Biochemist: The target is a Cro/CI family transcriptional regulator from Eikenella.

Target sequence: MEKVPLLEYARKNGQYRTAKDLKISQGAVSKAISSGRNIFVYHKNGKLFAEEIRAFPVARHERREVG

Starting minibinder: PPPPPPLTIRIVLEQVEDDGDEHPRLVIEIGRPGDPNPRRYESDFDPDGGFPPFKSRAEREAVAREIAERYGLDYEDFLAFLDELAEEDEED

Predicted starting complex, target first:
Amino acid sequence: MEKVPLLEYARKNGQYRTAKDLKISQGAVSKAISSGRNIFVYHKNGKLFAEEIRAFPVARHERREVG
Amino acid sequence: PPPPPPLTIRIVLEQVEDDGDEHPRLVIEIGRPGDPNPRRYESDFDPDGGFPPFKSRAEREAVAREIAERYGLDYEDFLAFLDELAEEDEED
């Protein structure tokens, strides 16, 4: 299954089911969603995983031909 | 300063078996896109705690030293980035 935003997964399945599938509390699911993080979920080996990908440094451009 | 290539920090909540029980764990992988040898860190996870990578400041300092040296980053900048990630998950 392809990766799905955590928010969308929770909208479809409910936060309780999402928490059960991830084996974390509903409060942790709610917190992850409300924090505005770009968290995605996907299945692997019959289990639901969640991932968040960040970049460092934040992609702040760098068109610096002008210094 | 010269523009370094960006790192990808992949924070994964996965299910692992430990002592015969299955439980969630955070796995943090840090490297460039396509890097064949990214650095991988594992941490126990509090099911009530959200997604906090690296629980302690000492862990963040150790990781920041290793990653900054490995990829030529500014230690303080990367450490501040890790601290910010941890703070984002500190809500009660």
């Amino acid at each position: 299954m392809e990766k799905v935003p955590l928010l969308e997964y929770a909208r479809k399945n409910g936060q309780y089911r999402t928490a059960k599938d991830l084996k974390i509390s509903q409060g942790a699911v709610s917190k992850a969603i409300s924090s505005g993080r770009n968290i995605f979920v996907y299945h692997k080996n019959g289990k639901l995983f969640a991932e968040e990908i960040r970049a460092f440094p934040v992609a702040r451009h760098e068109r610096r031909e002008v210094g | 300063p010269p523009p370094p290539p960006p790192l990808t920090i992949r924070i994964v909540l996965e299910q692992v078996e430990d002592d015969g029980d299955e439980h969630p764990r955070l796995v943090i992988e840090i490297g460039r896109p396509g890097d064949p040898n990214p650095r991988r860190y594992e941490s126990d996870f509090d099911p009530d705690g959200g997604f906090p990578p690296f629980k302690s400041r000492a862990e963040r300092e150790a990781v920041a030293r290793e990653i900054a040296e490995r990829y030529g980053l500014d230690y303080e900048d990367f450490l501040a980035f890790l601290d910010e990630l941890a703070e984002e998950d500190e809500e009660d």

Structural biologist: All structures and binding outcomes here are computed, not measured.

Biochemist: What does D48H do in a binder loop?

Structural biologist: Predicted binding is essentially unchanged. Aspartate hydrogen-bonds to target S25, while histidine rests against it, apparently an even trade. The starting design remains our baseline.

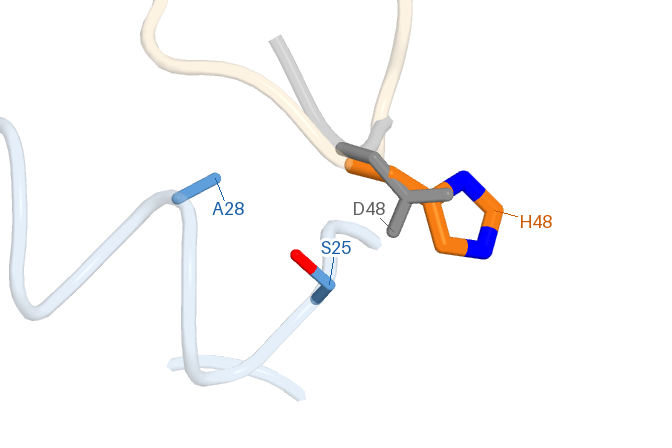
D48H beside target S25 and A28, with the old side chain gray, the new one orange and target residues blue. In every panel, a dashed line is a polar contact in that particular model; a bond that most other predictions lack is treated as absent in the text.

Biochemist: How about the loop swaps F45L and P47N, with D77M in the second helix?

Structural biologist: The model finds little difference, so the baseline stays. Both loop positions give up close contact with target I24, but N47 keeps the backbone pairing with target S25 and adds hydrogen bonding there. Either residue at 77 only grazes target F56.

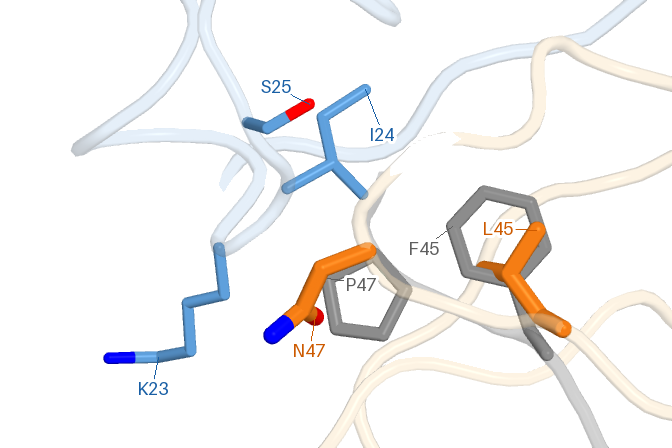
P47N and F45L near target K23, I24 and S25.

Biochemist: And P2W, near the binder's N-terminus?

Structural biologist: It leaves predicted binding about the same and isn't kept. Neither proline nor the much larger tryptophan stays in contact with the target.

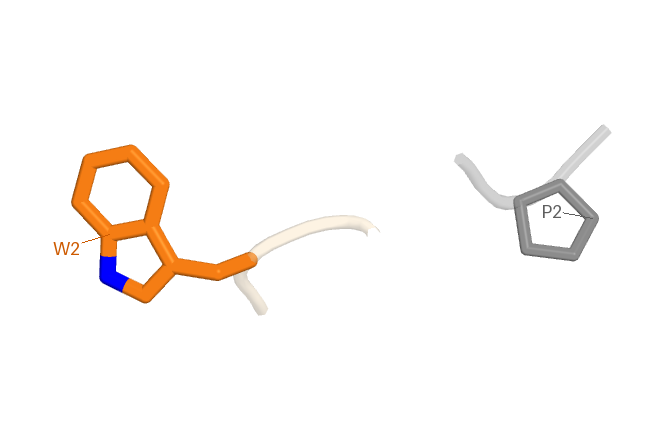
P2W, with the old binder overlaid on the new pose and no target residue close enough to draw.

Biochemist: What about I9K in the first strand, plus F81I and E88W in the second helix?

Structural biologist: This variant is predicted to destabilize the complex greatly. K9 keeps the backbone hydrogen bond to target R54 but brings a positive charge beside that arginine, while W88 replaces a salt bridge to it with packing. I81 still meets target F56. Poorer electrostatics around R54 is plausible, though no swap is isolated.

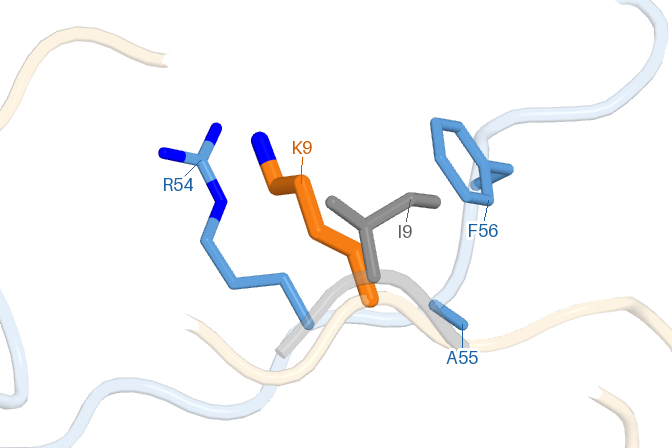
I9K beside target R54, A55 and F56.

Biochemist: Suppose the first strand takes L7F, R10K and E14K?

Structural biologist: By the model, it is far less likely to bind. F7 adds packing against target F56, K10 preserves the salt bridge to target E51, and K14 still lies against target F49. Binder I9 loses target A55, but the contacts don't readily explain so large a drop.

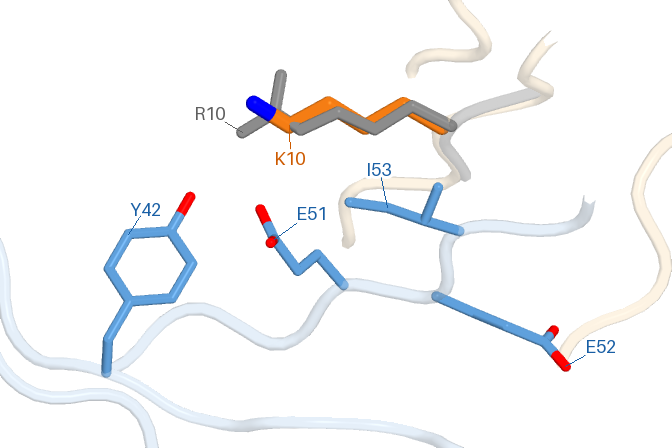
R10K with target Y42, E51, E52 and I53.

Biochemist: What happens with the loop swap G49E?

Structural biologist: It is predicted to strengthen binding and becomes the baseline. Glycine only brushes target K31, whereas E49 forms a hydrogen bond with it involving the backbone. Binder D48 gains a similar bond to target S25, and binder I11 settles against target E52. Replacing flexible glycine may steady the loop.

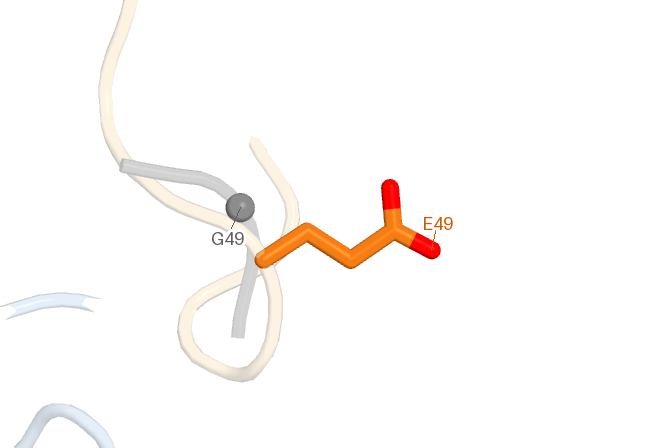
G49E, with no target residue near enough to show.

Biochemist: On that baseline, what do L13I, Q15G and D77M do?

Structural biologist: They are predicted to weaken binding sharply. In the first strand, I13 keeps its backbone bond to target A50 but loses leucine's packing against target L22 and I24, perhaps because it branches closer to the backbone. G15 gives up glutamine's hydrogen bond to target L22 and its packing against K23, K47 and F49. Binder position 77 remains peripheral.

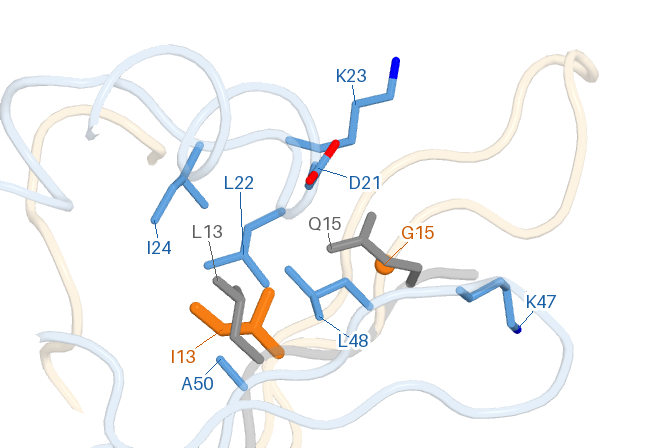
L13I and Q15G among target L22, K23, I24, K47 and A50.

Biochemist: And L7F with V12A and E88D?

Structural biologist: That combination is predicted to destabilize the complex severely. F7 again leans on target F56, and position 12 has only glancing contacts either way. D88, however, loses glutamate's salt bridges to target R54 and R64. Aspartate has the same charge but may lack the reach, though the other swaps could contribute.

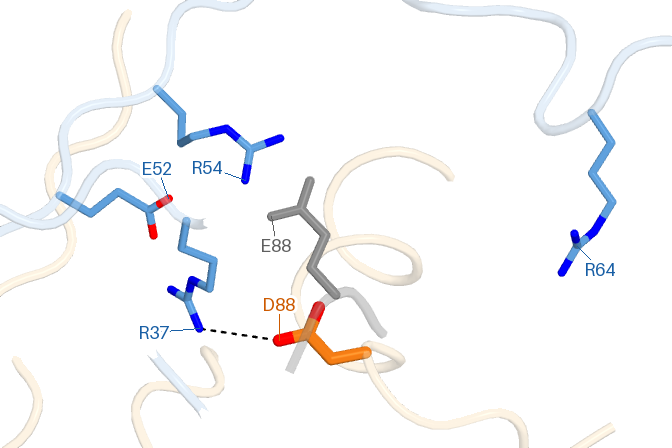
E88D with target R37, E52, R54 and R64.

Biochemist: How does the variant with I11V, E49G and F78L fare?

Structural biologist: The model makes it much less likely to bind. The smaller V11 retains backbone pairing with target E52 but no longer nestles against it, and restoring glycine removes the bond to target K31. L78, in the second helix, still touches target F56. The cost may be shared among them.

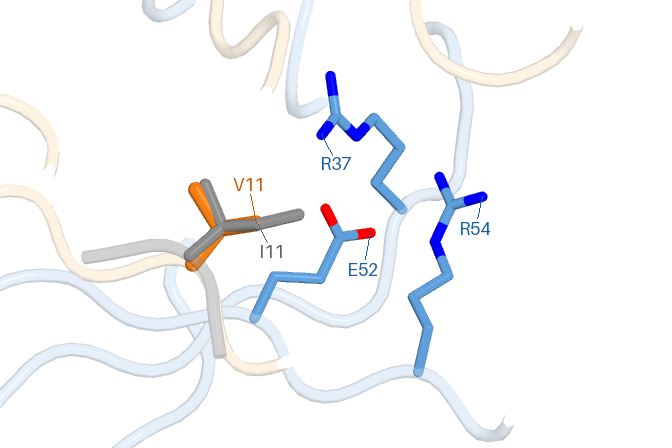
I11V near target R37, E52 and R54.

Biochemist: What about E14L alone?

Structural biologist: It is predicted to weaken binding greatly. Both side chains lie against target F49, so that contact doesn't explain it. Nearby, binder Q15 shifts its hydrogen bonding from target L22 to D21 and L48. Since the variant containing E14K also suffers, glutamate's negative charge may matter here.

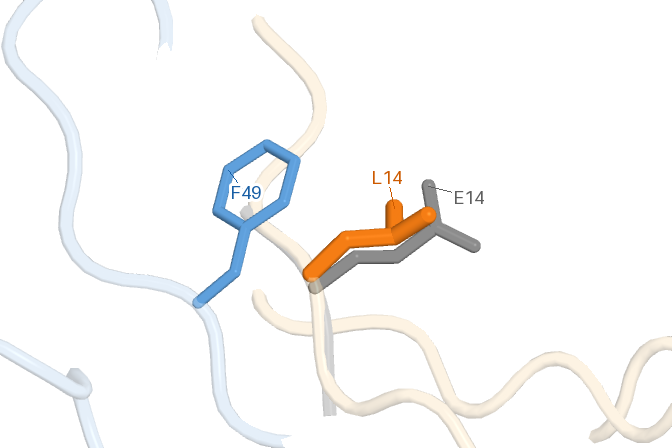
E14L beside target F49.

Biochemist: What comes of I9V and Q15T, with D92Q at the C-terminus?

Structural biologist: Together they are predicted to stabilize the complex, and all three join the baseline. V9 keeps its backbone bond and packing with target R54, while target A55 now meets binder F81 instead. T15 hydrogen-bonds to the backbone of target L48 rather than L22, possibly securing the strand pairing. Q92 merely skims target S34. No single swap can take the credit.

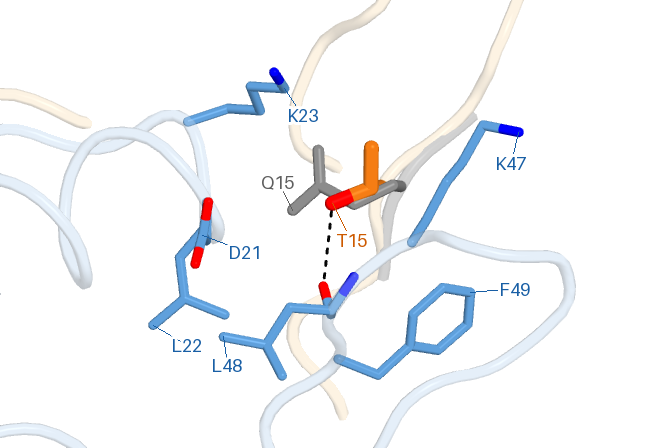
Q15T among target L22, K23, K47, L48 and F49.

Biochemist: And L7P, T15A and E91M?

Structural biologist: These are predicted to weaken binding. Alanine lacks threonine's hydroxyl, and position 15 loses both the bond to target L48 and contact with target K47, a plausible cause. P7 retains the backbone bond to target F56, and M91, in the tail, hardly engages the target.

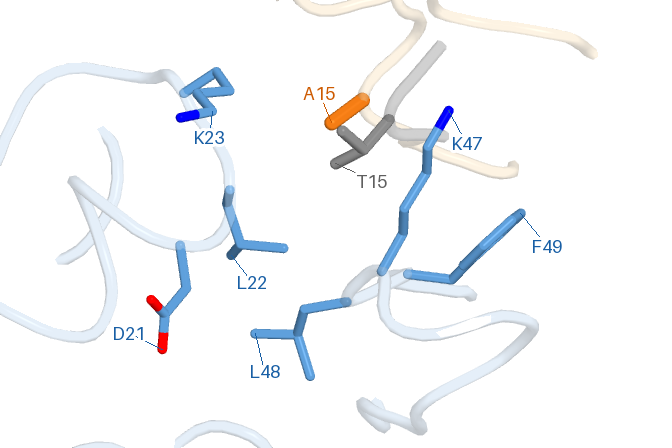
T15A near target K23, K47 and L48.

Biochemist: What do D74E, A80R and E88P give?

Structural biologist: A variant less likely to bind, by the model. Positions 74 and 80 have no lasting target contact before or after. P88 loses the salt bridge to target R54, and proline may also distort the helix. Hydrogen bonds from binder T15, D48 and E49 disappear too.

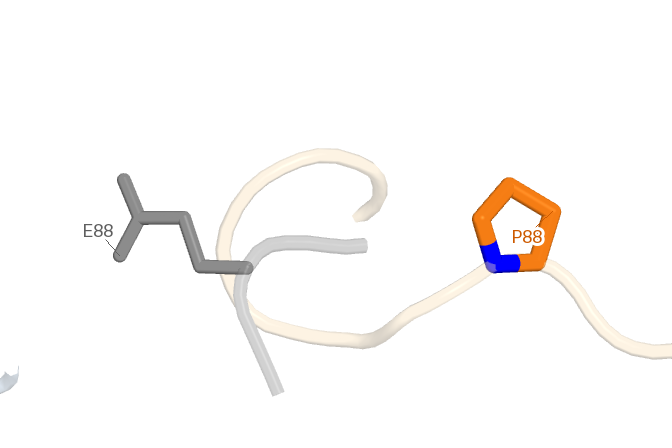
E88P, with the old binder superimposed on the new pose and no target residue close enough to draw.

Biochemist: How about D89A, in the second helix?

Structural biologist: Predicted binding holds level, and the baseline stays. Aspartate's salt bridges to target K31 and R37 go, but alanine sits against R37 and binder E90 takes over pairing with K31, which may compensate.

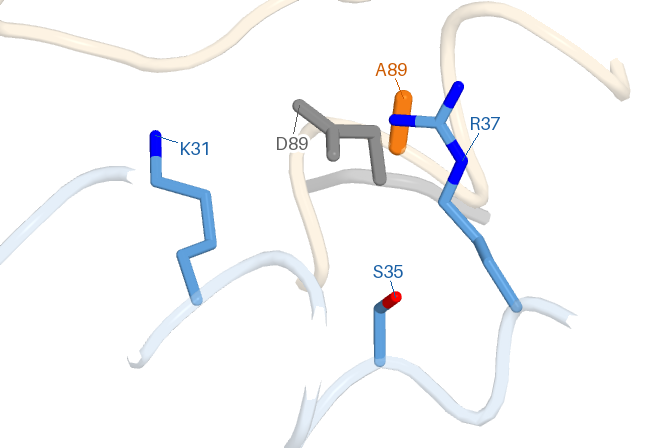
D89A beside target K31, S35 and R37.

Biochemist: And if D89A comes with L73V and E84R?

Structural biologist: That set is predicted to strengthen binding and becomes the baseline. A89 and E90 behave as in the previous variant. V73, in a loop, still contacts target F56, now joined by binder L7 and D77. R84 loses a faint contact with target R64. Since D89A alone is neutral, the gain seems to need at least one of its companions.

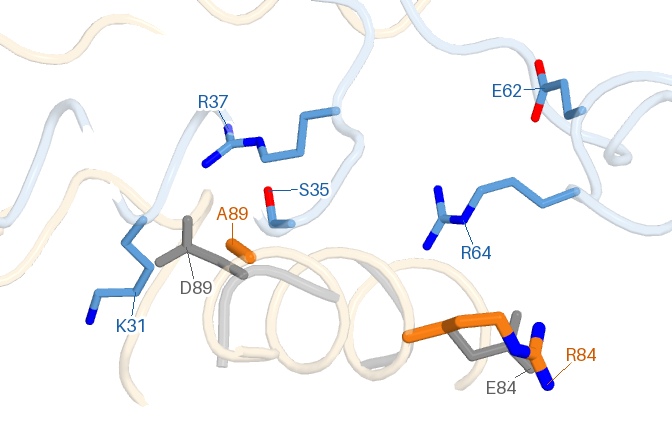
D89A and E84R with target K31, S35, R37, E62 and R64.

Biochemist: What is the effect of E14R, T15V and D77N?

Structural biologist: They are predicted to destabilize the complex markedly. Valine resembles threonine in shape but has no hydroxyl, and the bond to target L48 and packing with K47 vanish. R14 still meets target F49 but reverses the charge, which may also hurt. N77 stays against target F56.

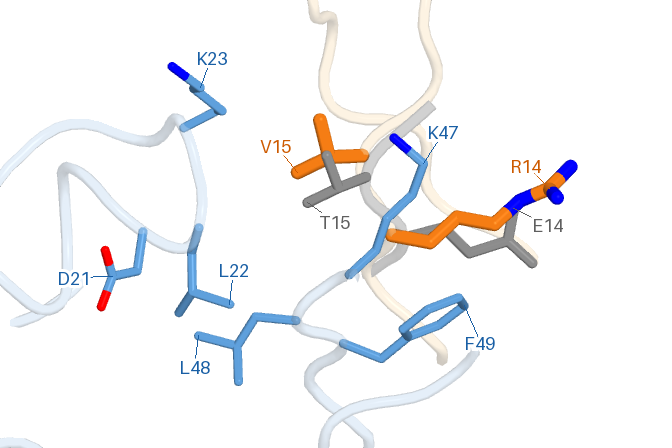
T15V and E14R near target K23, K47, L48 and F49.

Biochemist: What about F51M in the loop, with F78L and A89G?

Structural biologist: Binding becomes far less likely, by the model. F51 fits among target I24, A32, R37 and I39, whereas methionine only grazes the last two, suggesting that this largely hydrophobic pocket prefers the ring. G89 loses most contact with target R37, while L78 keeps touching target F56.

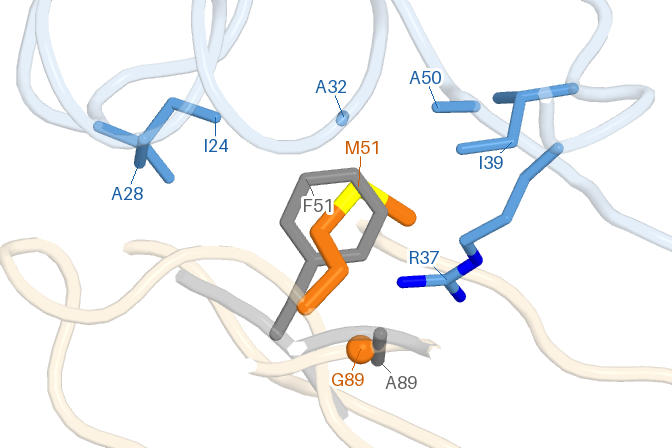
F51M and A89G among target I24, A32, R37 and I39.

Biochemist: And V12S, L13I and F51Y?

Structural biologist: This variant is predicted to weaken binding drastically. S12 gains contact with target E51, but I13 again loses target L22 and I24, and Y51 holds no stable contact at all. The pocket may not accommodate tyrosine's hydroxyl, though that effect can't be separated from the strand swaps.

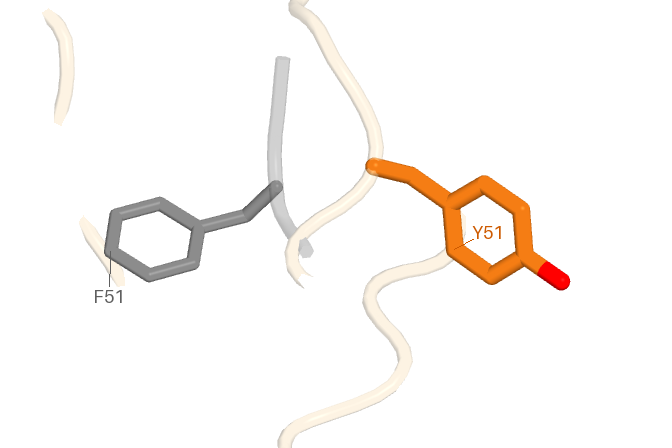
F51Y, with the old binder overlaid on the new pose and no target residue near enough to show.

Biochemist: What does E90V do in the second helix?

Structural biologist: On its own, it is predicted to destabilize the complex greatly. Valine cannot keep the salt bridge to target K31, and binder D48 and E49 lose hydrogen bonds to target S25 and K31. With binder D89 already replaced, that backup for the lysine is gone, which may explain the severity.

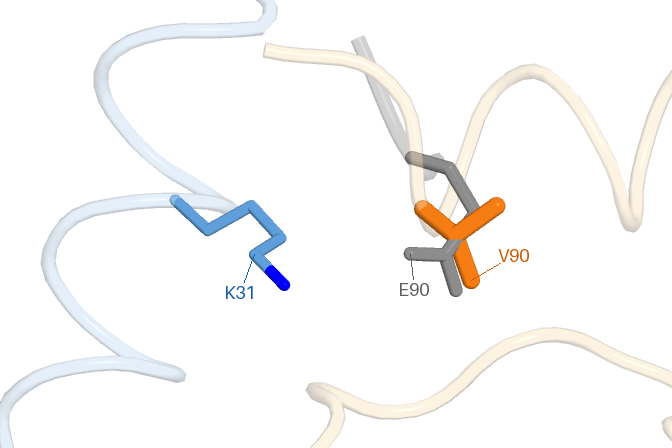
E90V beside target K31.

Biochemist: Which design comes out best overall?

Structural biologist: The one carrying I9V, Q15T, G49E, L73V, E84R, D89A and D92Q. By the model, it is far more likely to bind than the starting design, and its interface is confidently predicted.

Final sequence: PPPPPPLTVRIVLETVEDDGDEHPRLVIEIGRPGDPNPRRYESDFDPDEGFPPFKSRAEREAVAREIAERYGVDYEDFLAFLDRLAEEAEEQ

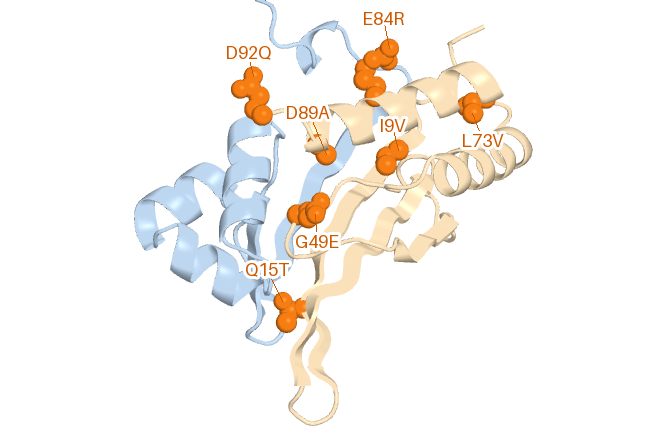
The final complex, with the target pale blue, the binder pale orange and side chains that differ from the start as orange spheres.

Biochemist: So what does this target want from a binder?

Structural biologist: The predictions favor a strand whose positions 7, 9, 11 and 13 pair with the backbone of target F56, R54, E52 and A50. Along it, they favor a small hydrophobic residue at 9, isoleucine at 11, leucine at 13, glutamate at 14, and threonine at 15 to hydrogen-bond with target L48.

In the binder's loop, they favor glutamate at 49 and phenylalanine at 51, filling the pocket by target I24 and I39. Hydrophobic residues at binder 73, 78 and 81 surround target F56, while glutamates at 88 and 90 reach target R54 and K31.

They argue against positive charge beside target R54, removing or shortening those acidic partners, glycine at binder 49, and assuming that look-alike swaps such as L13I or F51Y are safe. The evidence is clearest for binder positions 14, 49 and 90, where single swaps shift the outcome; the rest is inferred from combined swaps and modelled contacts.